Substitutions in a nanobody against a Paludibaculum DUF1499 protein

Target, a DUF1499 domain-containing protein from Paludibaculum (possibly a single domain of it): MLCPALLLLAALPAKPAGHCDSNPETAWCQAKTIFICARSGFMREAELERAIIQKPEFAKTGLVITRTQKDADLVLEVRRKPFTSQFTISVIDRRRQLLLGSDRSNSIGGHIEPKLANDFVRMLRANR

Starting nanobody, numbered sequentially along the chain: EVQLVESGGGLVQAGGSLRLSCVASGISVDSLGMAWYRQPPGNERDWVATIQLGIPVYADSVKGRFTVSRDNAKNTLYLQMNSLEPEDTATYYCWDGRRRIWGQGTLVTVSS

Modelled complex:
Amino acid sequence: MLCPALLLLAALPAKPAGHCDSNPETAWCQAKTIFICARSGFMREAELERAIIQKPEFAKTGLVITRTQKDADLVLEVRRKPFTSQFTISVIDRRRQLLLGSDRSNSIGGHIEPKLANDFVRMLRANR
Amino acid sequence: EVQLVESGGGLVQAGGSLRLSCVASGISVDSLGMAWYRQPPGNERDWVATIQLGIPVYADSVKGRFTVSRDNAKNTLYLQMNSLEPEDTATYYCWDGRRRIWGQGTLVTVSS
């Protein structure tokens, strides 16, 4: 599994906020499939998937979750900072290995999966 | 070849019910993110409902009145529409997210 680290470096380039009607060529708008890569014993990948699927903002994008990372257009990567309650969720253009967006949440005060799903949806709303 | 064929549209009175079908060929409905959209006359195509990994999600305007389901044996996606309102008048389209293909649509007219 490639949760590569990565990365890379470049933070997401500055993008205009916009809909795919005005910027249809972006990786956000061209993607058909997404692979969820979660590497933490403190989070259930299936619960994150469920939380994301249930969001209307995701449901209307037409993105299909795939179990095959190798051909996915996007990778949704979740990492926990060791020995903390802090999680980072990142969206990566798999073919270019380009970070498209990221956000952080912590598990203090509740389950982390809904919070990470909200972070992802915020990125979808800003970029699709 | 992959095809989606919608059926079940027609004229119905407000408060009535209708069930739309989307028969898929060349592709299996059980492994896909599939959705229903609708295009009211003279307006943009609007999202209605999606089902992915067995989990249905609905637009607020139809929640509680519409139900999406599938029958894997018949390779068919359904949209059960209850408590129909004139604002539900539209051409309804079945959509497959993996191939990004549309059906030809089926017209639903809800009279007051």

All structures and effects described here come from a structure prediction model, and none has been measured.

1. What happens with T50L? Thr50, in the binder's CDR2, rests against the target's Ala59 and hydrogen bonds to its backbone. Predicted binding is greatly reduced relative to the starting design, which remains the running best. The mutant cannot be placed on the target with confidence, so its contacts are unknown. Leucine is larger and has no hydroxyl, so it may both crowd the site and forfeit the hydrogen bond.

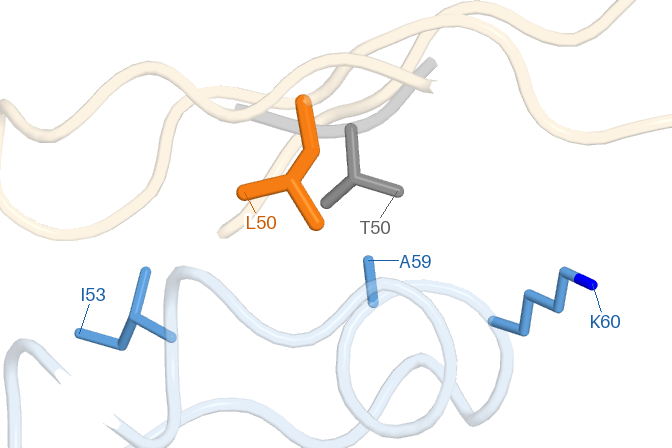
T50L, with the old side chain in gray, the new one in orange, and target residues Ile53, Ala59 and Lys60 in blue. Each close-up shows one of several predicted models, with close polar atoms joined by dashes; a bond that most other predictions lack is treated as absent in the text.

2. How does an aromatic ring fare in L53F? The binder's Leu53, also in CDR2, lies against the target's Ile53 and Ile65. Predicted binding is essentially unchanged, and leucine stays. Phenylalanine keeps both partners and reaches the target's Glu49 and Arg67, while the binder's Ile55 loses touch with target Arg50. The gain and the loss may offset each other.

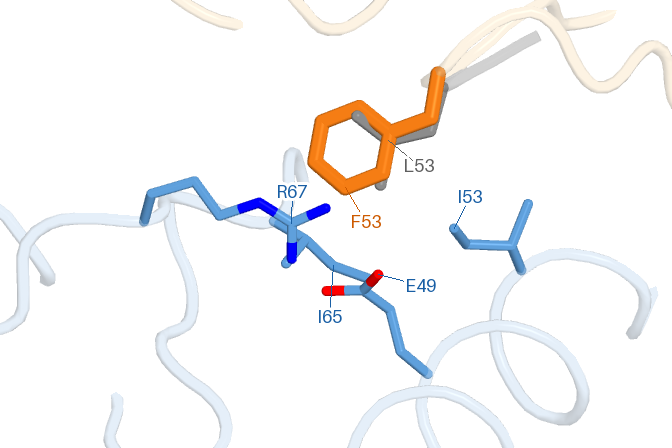
L53F beside target residues Glu49, Ile53, Ile65 and Arg67.

3. What comes of exchanging isomers with I55L? Ile55 in CDR2 packs against Arg50 and Ile53 on a target helix. The substitution reduces predicted binding and is dropped. No reliable pose emerges, so the reason is uncertain. Isoleucine branches closer to the backbone than leucine, and that shape may matter for the loop or for its fit against the helix.

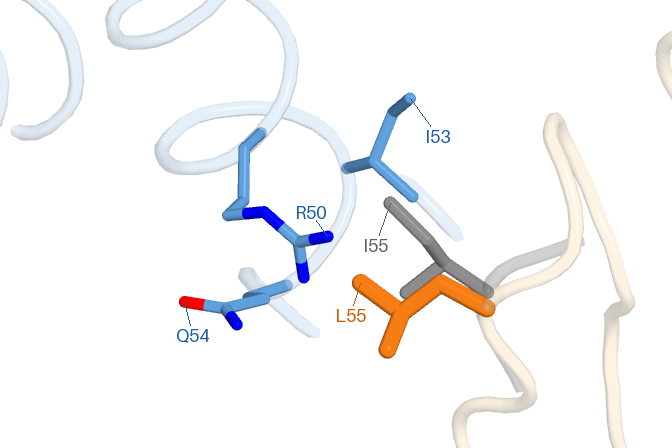
I55L with the target's Arg50, Ile53 and Gln54.

4. What does M34I do in CDR1? Met34 has no lasting contact with the target. Predicted binding is improved, and this mutant becomes the running best. Ile34 makes no steady contact either, but other binder residues shift: Arg98 meets target Thr33, Arg100 hydrogen bonds to the backbone of target Cys29, and Gln52 leaves target Val64. This position usually faces a nanobody's core, so the effect is probably indirect, perhaps through the way the loops are supported.

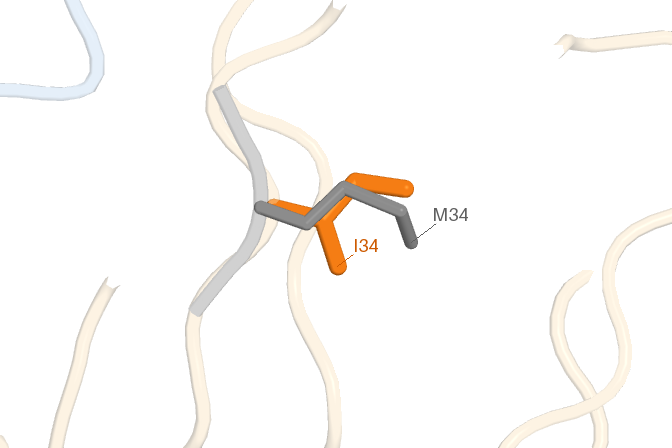
M34I, with the old binder laid onto the new pose and no target residue near enough to draw.

5. What follows when G97M adds a side chain to CDR3? Gly97 only grazes the target's Lys32 and Gly62. The mutant shows improved predicted binding and takes over as the running best. Met97 settles against target Gly62 and Val64. The binder's Arg100 trades its hydrogen bonds to the backbone of target Cys29 and Ala31 for one to Gly62, and Arg98 leaves target Thr33. A flexible, nonpolar side chain plausibly fills space beside the target loop that glycine leaves empty.

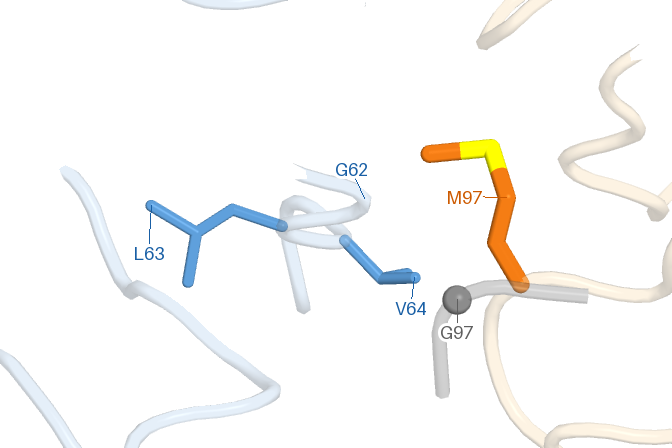
G97M next to target residues Gly62, Leu63 and Val64.

6. How does histidine compare with arginine in R100H? Arg100 in CDR3 leans on the target's Lys32 and hydrogen bonds to the backbone of Gly62. Predicted binding is reduced, so arginine is kept. His100 still touches Lys32 but lacks the hydrogen bond, probably because its shorter side chain cannot span the distance.

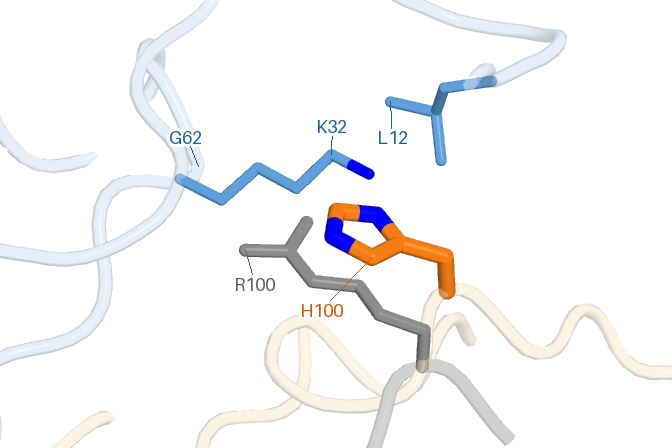
R100H with Leu12, Lys32 and Gly62 of the target.

7. What is the effect of removing a hydroxyl with S28A? Ser28 in CDR1 makes no consistent contact with the target. Predicted binding stays about level, and the substitution is not carried forward. Ala28 is likewise out of contact, which suggests that the hydroxyl contributes little to the interface.

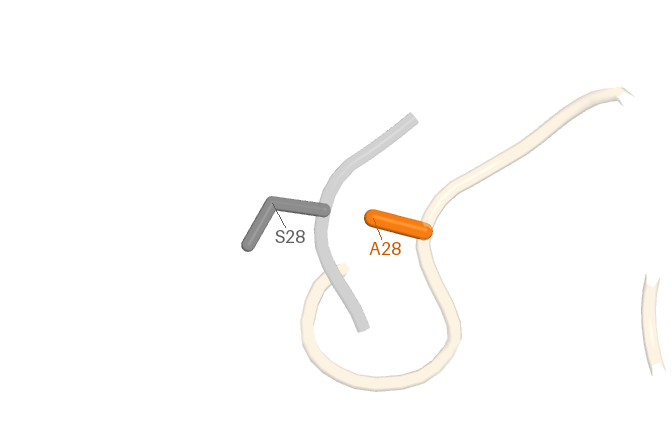
S28A, with no target residue close enough to be shown.

8. What does proline do to CDR3 in R100P? The running best still has Arg100 against the target's Lys32 and bonded to the Gly62 backbone. Predicted binding is sharply reduced, and the mutant is set aside. Pro100 has no steady contact with the target. It lacks both arginine's reach and its hydrogen bond donors, and its ring may also distort the loop.

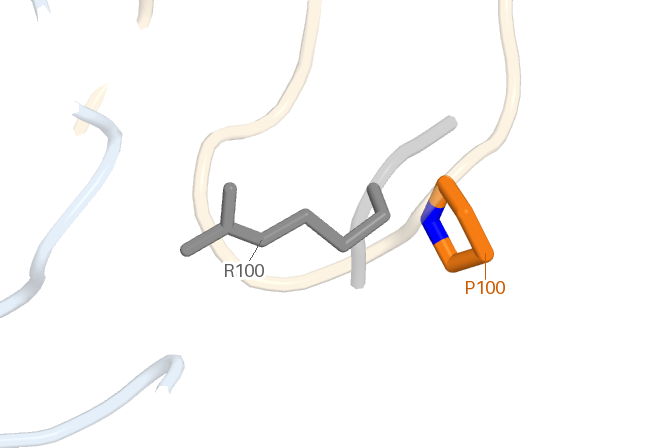
R100P, with the old binder overlaid on the new pose and no target residue within drawing range.

9. And what does proline do to CDR1 in G33P? Gly33 has no regular partner on the target. Here predicted binding is improved, and the running best now carries G33P+M34I+G97M. Pro33 packs against the target's Val64, which the binder's Met97 also touches. The ring likely helps by adding nonpolar surface there, and it may stiffen a loop that glycine leaves flexible.

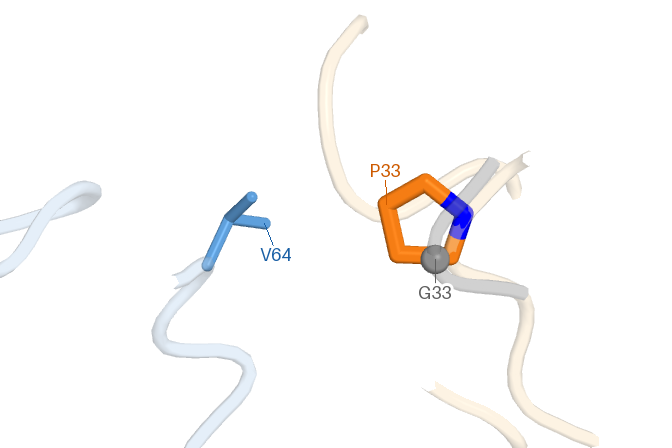
G33P beside the target's Val64.

10. How does L53F behave in this new background? The binder's Leu53 now touches the target's Glu49 as well as Ile53 and Ile65. Predicted binding is again about unchanged, and leucine is retained. Phenylalanine extends to target Arg67, and the binder's Ile55 once more loses target Arg50. The ring seems to redistribute the packing with no net benefit.

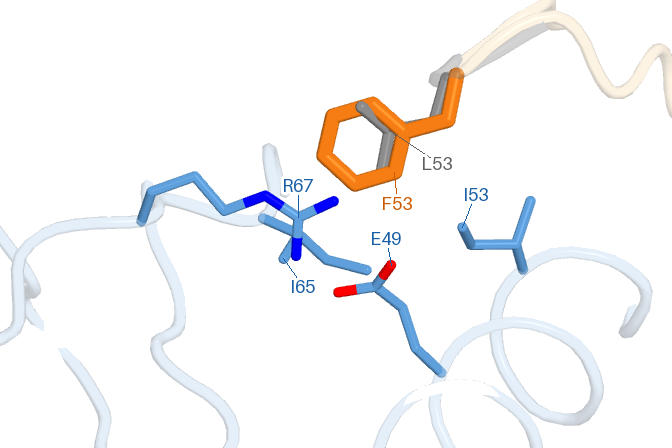
L53F in the later background, with target residues Glu49, Ile53, Ile65 and Arg67.

11. What results from Q52Y in CDR2? Gln52 hydrogen bonds to the backbone of the target's Leu63 and Ile65 and rests on Val64. The result is reduced predicted binding, so glutamine stays. Tyr52 keeps the Ile65 bond and the Val64 contact and reaches target Ile53 and Phe58, but the Leu63 bond is gone. The neighboring binder residue Leu53 also loses target Glu49 and Ile65. The added packing apparently cannot repay a lost hydrogen bond and a disturbed neighbor.

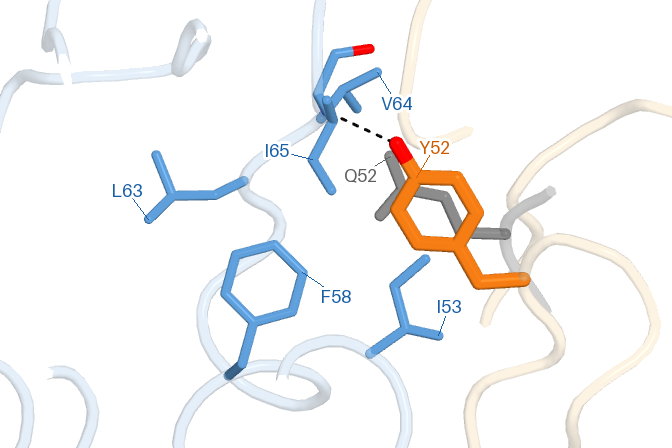
Q52Y among target residues Ile53, Phe58, Leu63, Val64 and Ile65.

12. What about exchanging one positive residue for another with R98K? Arg98 in CDR3 just brushes the target's Val64. There is no appreciable change in predicted binding, and the running best stands. Lys98 lies more fully against Val64, but this contact seems to add little.

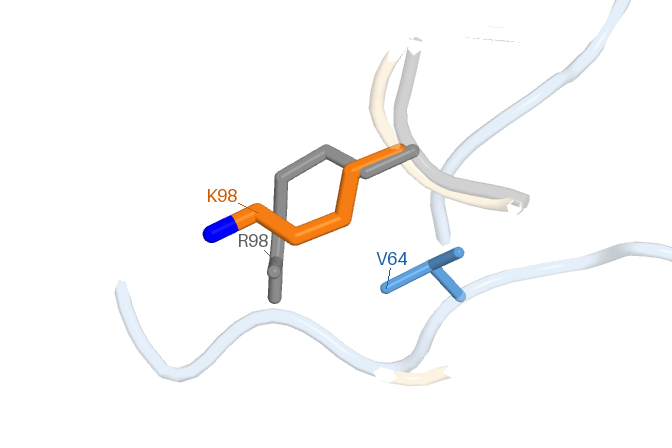
R98K near Val64 of the target.

13. What happens when M97G restores the original glycine? Met97 sits against the target's Gly62 and Val64. Predicted binding is greatly reduced, and methionine is kept. Gly97 hardly reaches either residue, although the binder's Gln52 picks up packing against target Ile65. Together with the fifth mutant, this suggests that the methionine side chain supplies important packing, whether or not Pro33 is present.

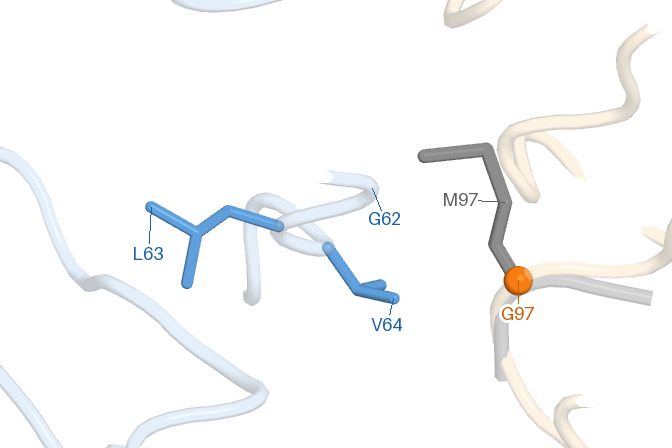
M97G with the target's Gly62, Leu63 and Val64.

14. How does the design respond to removing a charge with R98S? Arg98 still has only a glancing contact with target Val64. The mutant leaves predicted binding roughly unchanged and is not adopted. Ser98 touches Val64 just as lightly. With arginine, lysine and serine performing alike, neither length nor positive charge appears to count for much here.

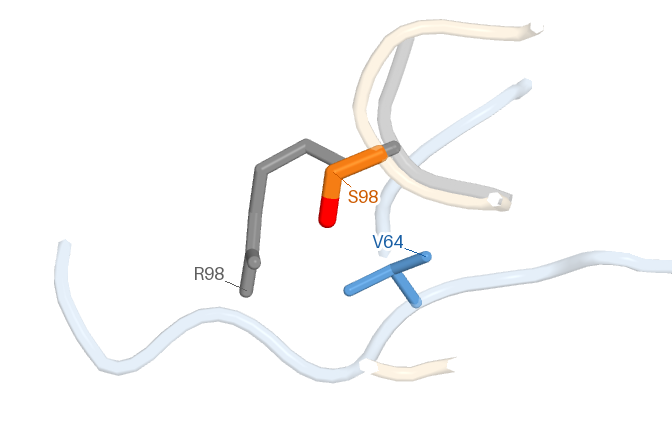
R98S alongside target residue Val64.

15. What difference does one more carbon make in V57I? Val57 in CDR2 nestles against the target's Gln54, Pro56 and Ala59. Predicted binding is reduced, so valine remains. Ile57 touches the same residues, and the contacts therefore do not explain the loss. One possibility is that valine already fills the available space.

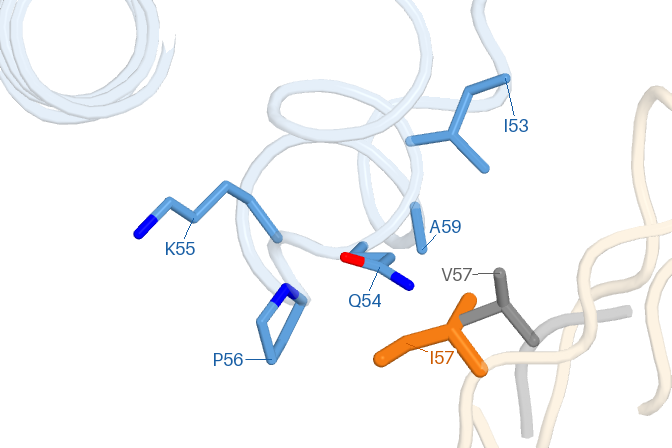
V57I with target residues Ile53, Gln54, Lys55, Pro56 and Ala59.

16. How does a branched, nonpolar residue fare in R100I? In the running best, Arg100 packs against the target's Lys32 and hydrogen bonds to the backbone of both Lys32 and Gly62. A large reduction in predicted binding follows, and the substitution is discarded. Ile100 makes no lasting contact, and new packing between the binder's Arg98 and target Val64 does not compensate. The variants here fit a need for a long, polar side chain: histidine keeps some contact and loses less, while proline and isoleucine keep none and lose more.

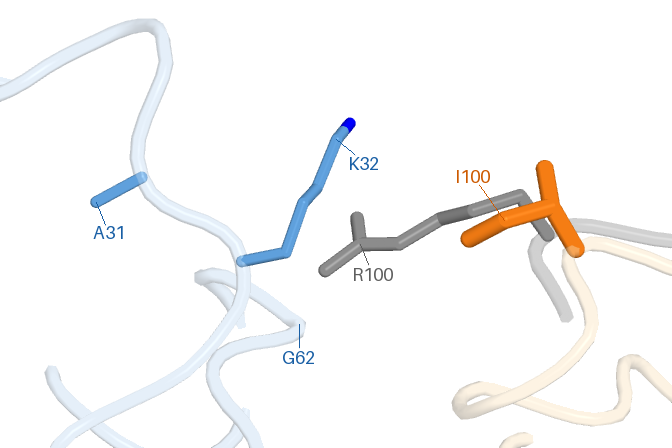
R100I with Ala31, Lys32 and Gly62 of the target.

17. What does a ring bearing a hydroxyl do in L53Y? The binder's Leu53 lies against the target's Glu49, Ile53 and Ile65. Predicted binding holds about steady, and leucine stays in place. Tyr53 keeps Ile53 and Ile65, exchanges Glu49 for Arg67, and hydrogen bonds to the Ile65 backbone. As with phenylalanine, new contacts bring no clear gain, perhaps because packing on the target's isoleucines matters most and leucine already provides it.

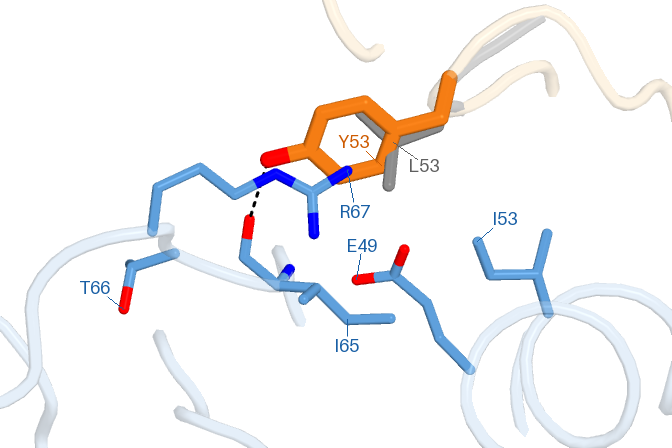
L53Y with target residues Glu49, Ile53, Ile65, Thr66 and Arg67.

The best design overall carries G33P+M34I+G97M. Its predicted binding is greatly improved over the start, and its interface is modelled with confidence.

Final sequence: EVQLVESGGGLVQAGGSLRLSCVASGISVDSLPIAWYRQPPGNERDWVATIQLGIPVYADSVKGRFTVSRDNAKNTLYLQMNSLEPEDTATYYCWDMRRRIWGQGTLVTVSS

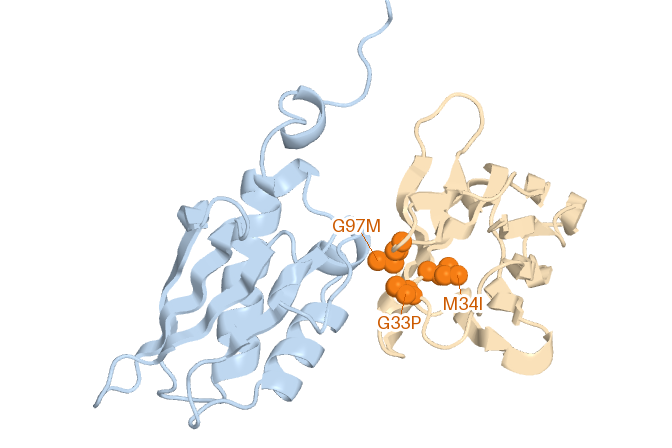
The whole final complex, with the target in pale blue, the binder in pale orange, and the side chains that differ from the start as orange spheres.

The predictions favor a binder that covers the target's helical stretch from Glu49 to Lys60 and the following loop from Gly62 to Ile65, combining close nonpolar packing with hydrogen bonds to the target's backbone. On the loop, they favor Pro33 and Met97 of the binder against target Val64, supported from outside the interface by Ile34. They also favor polar side chains of suitable length: Thr50 for the backbone of target Ala59, Gln52 for that of Leu63 and Ile65, and Arg100 for that of Lys32 and Gly62.

Along the helical stretch, the binder's Ile55 and Val57 are preferred to their close relatives, and position 53 accepts leucine, phenylalanine or tyrosine against the target's Ile53 and Ile65. The binder's Trp47 lies on target Pro56, Ala59 and Lys60, and its Trp95 on Gly62, though neither is tested by substitution. Binder positions 28 and 98 tolerate the changes tried. The predictions argue against extra bulk at 50, 52 or 57, altered branching at 55, glycine at 97, and shorter or nonpolar side chains at 100, especially where the change gives up a hydrogen bond to the target's backbone.